# Interface mutations in a nanobody designed against a plasmodesmata callose-binding protein

Target, a predicted plasmodesmata callose-binding protein from Mesangiospermae: MHKGLAFCLLLSLSICNLIPPSMARNGVVTMELWCVAKNNAEDAQLQSALDWACGAGGADCSPIQQGGPCYDSTDIQNTASYVFNDYFLKHGMTDESCNFDNTAALTSLNPSYNKCKFPSR

Starting binder, a 125-residue nanobody (VHH): EVQLVESGGGLVQPGGSLRLSCAASGVTSSSYDMGWFRQAPGKGREFVATHRIRSKSDRTNYADSVKGRFTISRDNAGNSVYLQMNSLRAEDTAVYYCLFEQWLPVGPGGLVDYWGQGTQVTVSS

Predicted complex (target, then binder):
């Protein structure tokens, strides 16, 4: 989806005024995006994707290890999301880099929790 | 189709409270996450609060500027999200927008964002 409504900042396009109010994100600030685990993905699928991302995928998994700020032994959706997002940011922020066997999706809702801050661009 | 209607905004004195509501119509499922954003005059839209569904327990997250003063909640049917705003300050003056993100089934694809039109909150003596 293009952020076509951002062009309203150019002030030369009267068409902006005709855009239905409920359709658009308006403003001068780009919305942040994160790659996170889908809330309906099964734990076993998430664990498999997480293992790949931490290993062959080359994501930085030290924050989710015991003692790290993102450690969470009770909710793999949180820990997988952190790792998926790290991988996503390092691999061009493409749809393909946020797939993880269809267990991940892009979100505009800040997924940070407790001491675990999710980076964004 | 899906439409979001914010309500509960208005003029309030510093230290006061407001409760914002966002009701979704045309929704046939509760598979979505919710959030509140705000945009003050001359500034960009900023995150305020999120409510994300998780398998073990739902998660909430707040901007540092509102932690301890604002509380996000949803009804059990999942068609409405609320923002309880206490101890309001002048800097909370903004248009507040709700966001629903509907999760697609596991498989190809992502999620769909629905935005409300916004409700004005003005904190002024």
């Amino acid at each position: 989806m293009h952020k076509g409504l951002a062009f309203c900042l150019l002030l030369s396009l009267s068409i902006c005024n005709l855009i239905p109010p409920s359709m658009a994100r308006n403003g001068v600030v780009t919305m942040e995006l994160w790659c996170v685990a889908k809330n309906n993905a099964e734990d076993a699928q998430l664990q498999s994707a997480l293992d790949w991302a931490c290993g062959a995928g080359g994501a930085d998994c030290s924050p989710i290890q015991q003692g790290g700020p993102c450690y969470d032994s009770t909710d793999i959706q949180n820990t997988a999301s952190y790792v998926f997002n790290d991988y996503f940011l390092k691999h061009g922020m493409t749809d393909e880099s946020c797939n993880f066997d269809n267990t991940a999706a892009l979100t505009s809702l800040n997924p940070s929790y407790n001491k675990c801050k999710f980076p964004s661009r | 189709e899906v439409q979001l209607v914010e309500s509960g905004g208005g003029l309030v004195q510093p230290g006061g409270s407001l409760r914002l509501s966002c009701a979704a119509s045309g929704v046939t499922s509760s598979s979505y996450d919710m959030g509140w954003f705000r945009q003050a005059p001359g500034k960009g839209r900023e995150f305020v609060a999120t409510h994300r569904i998780r398998s073990k327990s739902d998660r909430t997250n707040y901007a540092d500027s509102v932690k301890g003063r604002f509380t996000i909640s949803r009804d059990n049917a999942g068609n409405s999200v609320y923002l309880q705003m206490n101890s309001l300050r002048a800097e909370d003056t903004a248009v507040y927008y709700c966001l629903f993100e509907q999760w697609l089934p596991v498989g190809p694809g992502g999620l769909v964002d629905y935005w409300g039109q916004g409700t004005q909150v003005t904190v002024s003596s």

The site on the target includes a strand and loop running from Ala105 to Tyr113, a segment from Val36 to Asp43, and a polar patch around Asp75 and Gln77. Numbering is sequential along each chain and follows no antibody scheme. All structures and outcomes are computed predictions, not laboratory measurements.

Each variant carries mutations in the binder and is compared with the parent, the best design up to that point. Mutations carry forward only when a variant replaces the parent.

## CDR3 and the target strand

Variant p.Val106Trp is predicted to be neutral for binding. Binder Val106 only grazes target Lys38 and Asn40, and tryptophan finds no lasting partner, so its large ring appears to go unused. The starting design remains the parent.

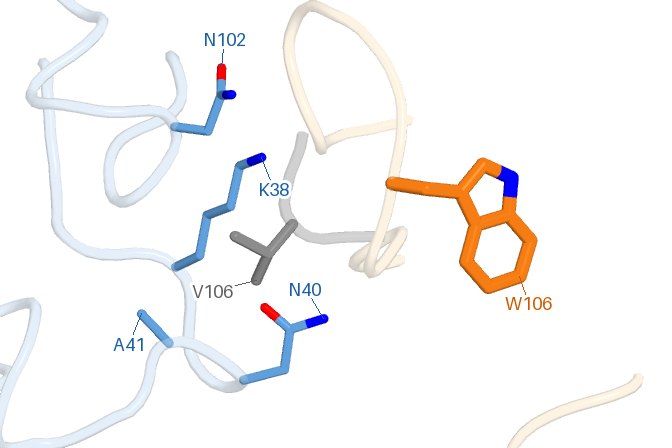
Close-up of p.Val106Trp, with the old side chain in gray, the new one in orange, and target Lys38, Asn40, Ala41 and Asn102 in blue. Dashes in these pictures mark polar contacts in a single prediction; the discussion ignores those that don't recur across predictions.

With p.Glu101Lys, predicted binding weakens sharply. Binder Glu101 lies along target Thr107 to Leu109, hydrogen bonding to Thr107 and the Ser108 backbone. The lysine variant cannot be placed reliably on the target, probably because an amine that donates hydrogen bonds cannot replace a carboxylate that accepts them.

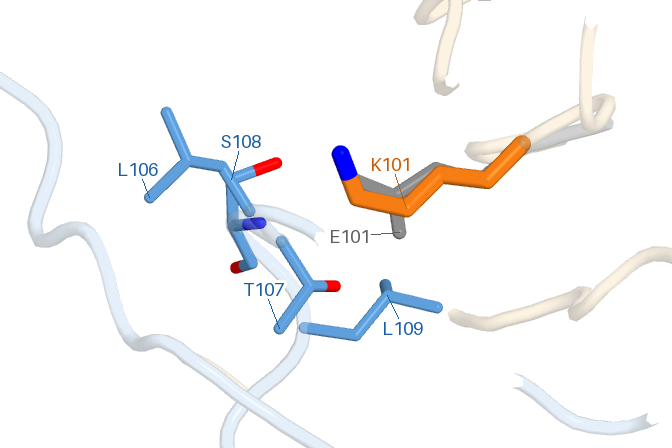
Mutation p.Glu101Lys beside target Leu106, Thr107, Ser108 and Leu109.

With p.Glu101Arg + p.Pro108Ser applied, binding is expected to be greatly reduced. No dependable binding arrangement emerges. Binder Pro108 only brushes target Asn102, so the likelier cause is again a positive residue in place of Glu101, although the two mutations are not separated here.

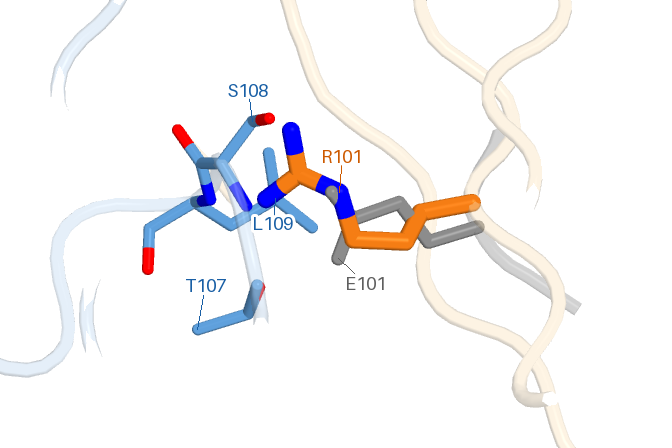
Mutation p.Glu101Arg, overlaid on the parent's pose, with target Thr107, Ser108 and Leu109.

After p.Pro105Ser, the modelled binder holds the target about as tightly as the parent does. Binder Pro105 has marginal contact with target Lys38, and serine has none that persists. The rigid proline ring seems dispensable, but removing it gains nothing and the parent is kept.

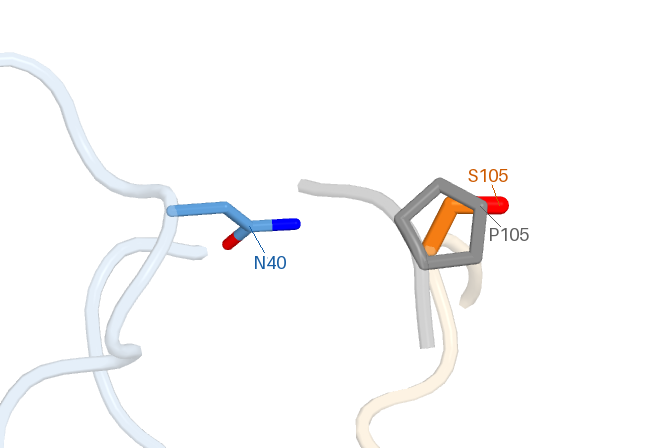
Mutation p.Pro105Ser with target Asn40.

## CDR2 and its neighboring loops

Per the model, binding after p.Gly35Lys + p.Arg54Ser moves steeply downward. In the parent, Gly35 sits just within reach of target Leu109 and Arg54 rests against target Gln77, whereas the variant has no well-defined placement. Lysine may crowd the leucine with a charged group, and serine may be too short for the polar patch. Either could account for the loss.

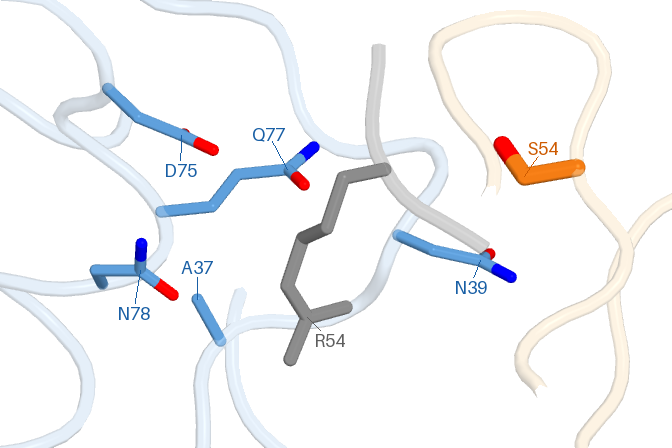
Mutation p.Arg54Ser, overlaid on the parent's pose, with target Ala37, Asn39, Asp75, Gln77 and Asn78.

Given p.Ile53Trp + p.Lys56Thr + p.Val106Trp, the binder is predicted to bind much as before. All three original residues touch the target only lightly. Binder Trp53 now leans on target Asn39, while Thr56 and Trp106 make no stable contact. Binder Arg54 gains a salt bridge to target Asp75, but Arg52 loses its hydrogen bond to target Thr107. Gains and losses may cancel, and the parent stays.

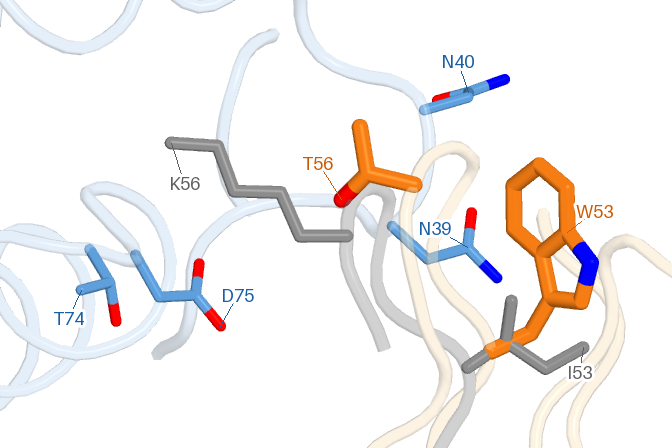
Mutations p.Ile53Trp + p.Lys56Thr with target Asn39, Asn40, Thr74 and Asp75.

Variant p.Ile53Val + p.Arg59Ile + p.Leu111Asp is computed to be favorable for binding and becomes the parent. Binder position 59 trades a salt bridge with target Asp72 for contact with target Tyr113, whose ring suits a nonpolar neighbor. Binder Val53 stays peripheral, and Asp111 gives up leucine's packing against target Leu106 and Thr107. Binder Arg52 and Asn61 gain hydrogen bonds to the target backbone at Leu109 and Ser112, respectively. A better fit along this loop is plausible, but no single mutation can be credited.

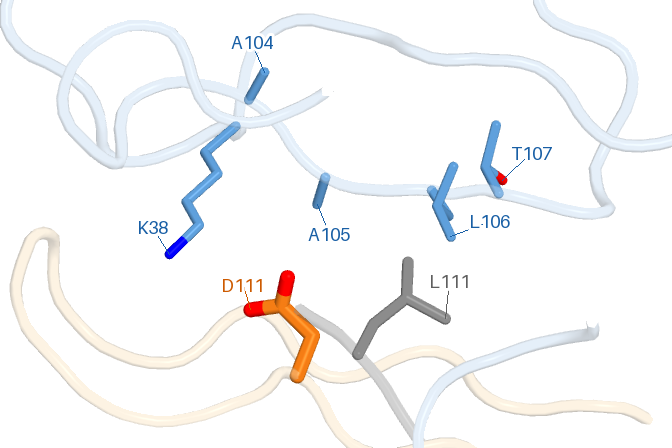
Mutation p.Leu111Asp with target Lys38 and Ala104 to Thr107.

## The tip and base of CDR3

With p.Pro108Asn, predicted binding holds steady. The proline's faint contact with target Asn102 disappears, and the backbone of binder Trp103 gains a hydrogen bond to target Asn40. Position 108 appears to contribute little directly, and the mutation is not kept.

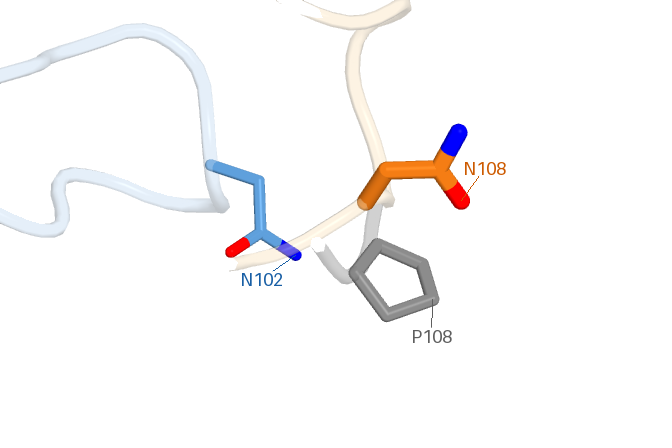
Mutation p.Pro108Asn with target Asn102.

With p.Leu99Gly applied, binding is expected to be reduced. Binder Leu99 makes a hydrophobic contact with target Leu109 that glycine cannot supply. The binder shifts, and its Arg52 and Asn61 lose their hydrogen bonds to the target backbone. This suggests that Leu99 helps seat the target loop for other contacts.

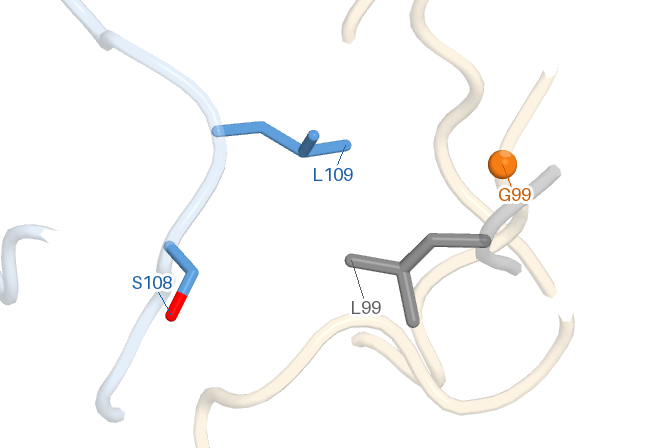
Mutation p.Leu99Gly with target Ser108 and Leu109.

After p.Arg54Asn + p.Val106Gln + p.Asp113Trp, the modelled binder holds the target more loosely than the parent does. Binder Asn54 keeps a hydrogen bond to target Asn78 and adds one to Asp75, but loses arginine's contact with Gln77. Binder Gln106 loses the packing that valine makes in this parent with target Ala41 and Asn102. Binder Trp113 replaces a scarcely engaged aspartate and spreads over target Arg25, Leu33, Thr107 and Ser108. The binder also moves, so the added contact may come at the expense of the existing fit.

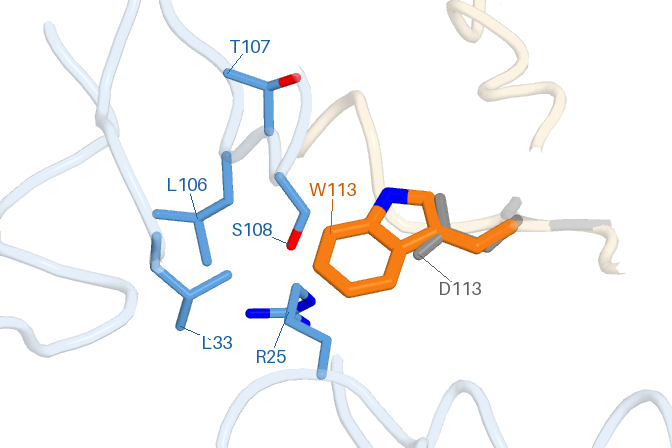
Mutation p.Asp113Trp, with the parent overlaid on the new pose, beside target Arg25, Leu33 and Leu106 to Ser108.

## Around target Leu109 and Asp75

Per the model, binding after p.Asp33Ala + p.Lys56Val moves upward, and this variant becomes the parent. Binder Val56 keeps lysine's contact with target Asp75 and adds a hydrogen bond to it through its own backbone. Binder Ala33, like the aspartate, only skims target Leu109, against which binder Phe47 now settles. Removing a charge near that leucine may help, as may valine's more restricted backbone, but their contributions cannot be separated.

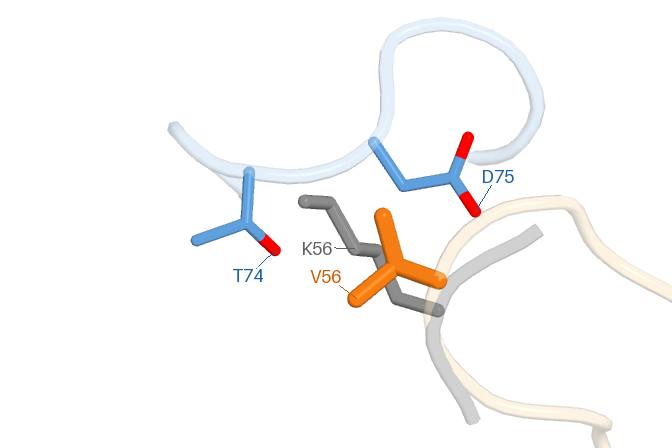
Mutation p.Lys56Val with target Thr74 and Asp75.

Given p.Gly35Glu + p.Asp111Phe + p.Asp113Ala, the binder is predicted to bind far worse. No credible docking remains. In the parent, Gly35 borders target Leu109, Asp111 hydrogen bonds to the backbone of target Leu106, and Asp113 has no regular partner. Phenylalanine cannot make that side-chain bond. Glutamate at 35, like lysine earlier, may bring bulk and charge too near the leucine, though neither is tested alone.

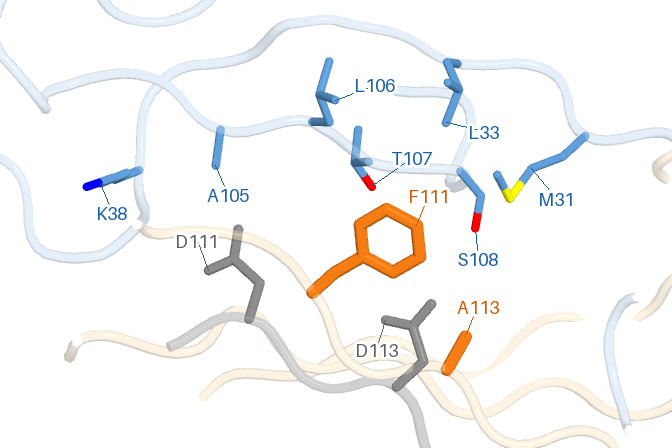
Mutations p.Asp111Phe + p.Asp113Ala with target Met31, Leu33, Lys38 and Ala105 to Ser108.

Variant p.Thr50Val + p.Leu104Pro is computed to be strongly unfavorable for binding. Binder Val50 still meets target Leu109 but, lacking threonine's hydroxyl, loses the hydrogen bond to the target Asn110 backbone. Binder Pro104 lies against target Lys38 and Asn40 without the backbone hydrogen bond that Leu104 makes to Lys38. The binder repositions, and its new Arg54 contacts apparently fail to offset the lost bonds.

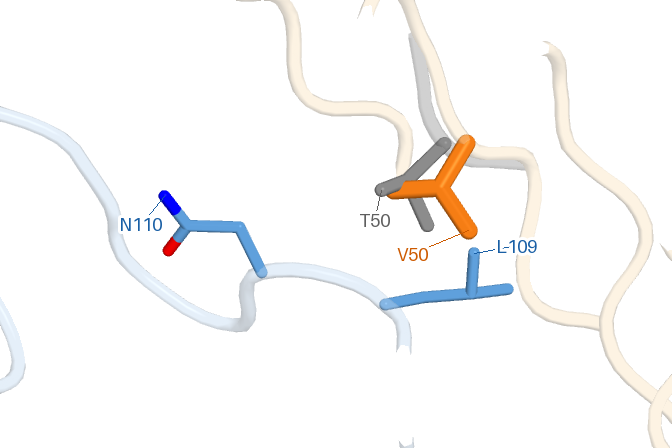
Mutation p.Thr50Val, with the parent overlaid on the new pose, beside target Leu109 and Asn110.

## CDR2 and the polar patch

With p.Ser55Arg, predicted binding improves, and the variant becomes the parent. Binder Ser55 hydrogen bonds to target Asp75 and, through its backbone, to Gln77. Arginine holds both through its backbone, while its side chain forms a salt bridge with target Asp43 and a hydrogen bond to the Ala41 backbone. This lone mutation accounts for the gain, probably because its length and positive charge suit an acid beyond serine's reach.

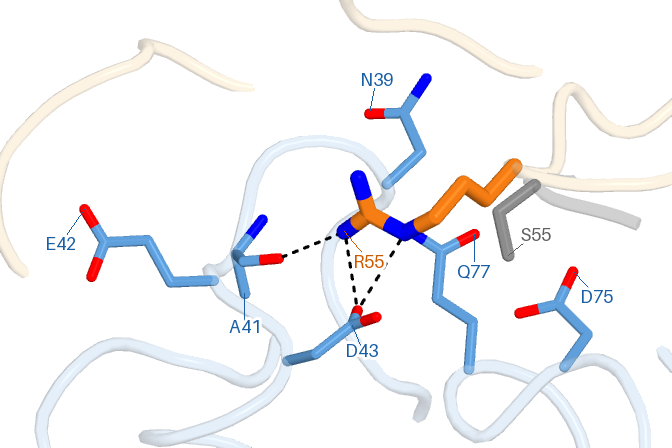
Mutation p.Ser55Arg with target Asn39, Ala41 to Asp43, Asp75 and Gln77.

With p.Ser31Gly + p.Val56Phe + p.Ile59Leu applied, binding is expected to be maintained. Binder Gly31 loses serine's hydrogen bond to target Asn40, and position 56 exchanges its contacts with target Asp75 for packing against Thr74. Binder Leu59 meets target Tyr113 as isoleucine does. New hydrogen bonds from binder Tyr32, Trp103 and Leu104 may balance the losses. The parent is retained.

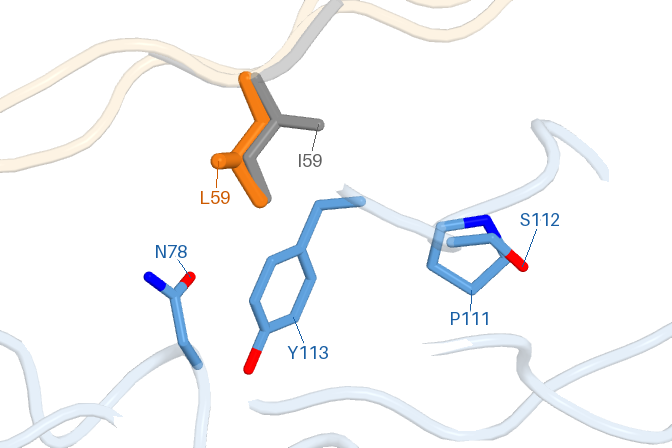
Mutation p.Ile59Leu with target Asn78, Pro111, Ser112 and Tyr113.

After p.Thr50Ile + p.Arg55Leu, the modelled binder holds the target far more loosely than the parent does. Its position on the target becomes uncertain. Isoleucine cannot reproduce the threonine hydroxyl's bond to the target Asn110 backbone, and leucine cannot form the salt bridge to target Asp43. Both losses may contribute.

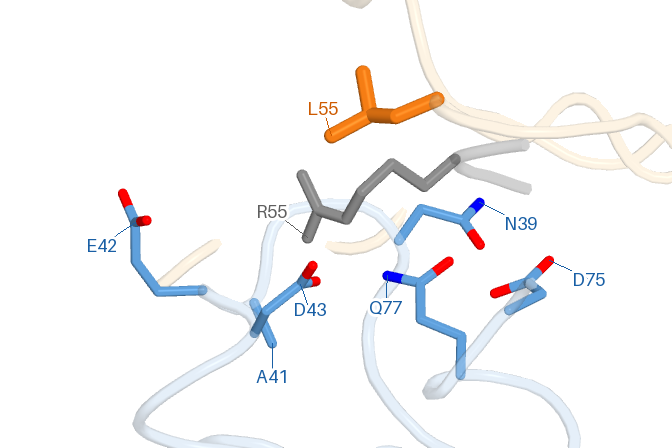
Mutation p.Arg55Leu with target Asn39, Ala41 to Asp43, Asp75 and Gln77.

Per the model, binding after p.Arg54His + p.Gly107Asn + p.Asp111Pro moves sharply downward. Binder Arg54 hydrogen bonds to target Asn78, Ser81 and the Ala37 backbone. Histidine stays against target Gln77 but bonds to Asp75 instead. Binder Pro111 loses the bond to the target Leu106 backbone, and position 107 goes from slight contact to none that lasts. The binder shifts, plausibly because several polar anchors vanish together.

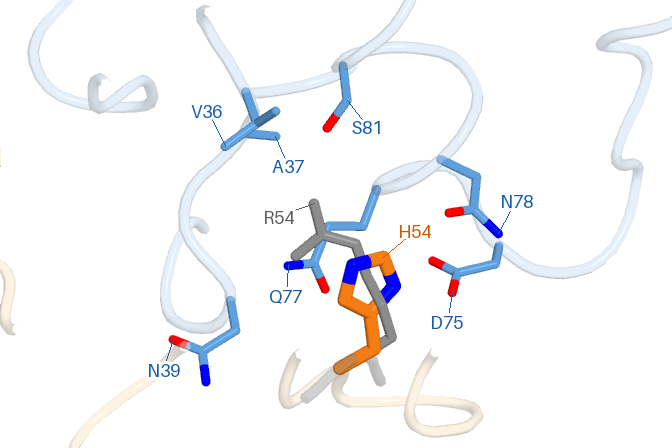
Mutation p.Arg54His with target Ala37, Asp75, Gln77, Asn78, Ser81 and neighboring residues.

## The interface as a whole

The best design carries p.Asp33Ala + p.Ile53Val + p.Ser55Arg + p.Lys56Val + p.Arg59Ile + p.Leu111Asp. Its interface is modelled with confidence, and it is predicted to bind far better than the starting design.

Final binder: EVQLVESGGGLVQPGGSLRLSCAASGVTSSSYAMGWFRQAPGKGREFVATHRVRRVSDITNYADSVKGRFTISRDNAGNSVYLQMNSLRAEDTAVYYCLFEQWLPVGPGGDVDYWGQGTQVTVSS

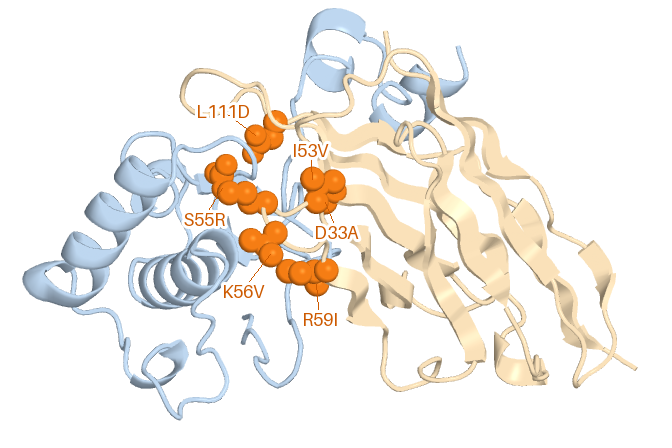
The final complex, with the target in pale blue, the binder in pale orange and side chains that differ from the start as orange spheres.

The predictions favor a binder that surrounds target Leu109 with nonpolar groups and hydrogen bonds to the chain on either side. Binder Phe37, Phe47 and Leu99 supply the packing, while Thr50, Arg52, Glu101 and Asp111 supply the bonds. Binder Trp103 lies against target Lys38, Asn39 and Ala105, and Trp115 against target Met31, although neither is varied.

In CDR2, the predictions favor long, positive side chains at 54 and 55: one arginine bonds into the polar patch and the other reaches target Asp43. Isoleucine or leucine at binder position 59 suits target Tyr113. Binder Ala33, Val53 and Val56 are also favored, though, like Ile59 and Asp111, only as parts of combinations.

The predictions argue against a positive charge at binder position 101 and against removing the Leu99 side chain. Less certainly, since the evidence comes from combined mutations, they disfavor large charged residues at 35, loss of the hydroxyl at 50, and shorter replacements for Arg54. The single mutations tried at CDR3 positions 105, 106 and 108 are tolerated but bring no predicted gain.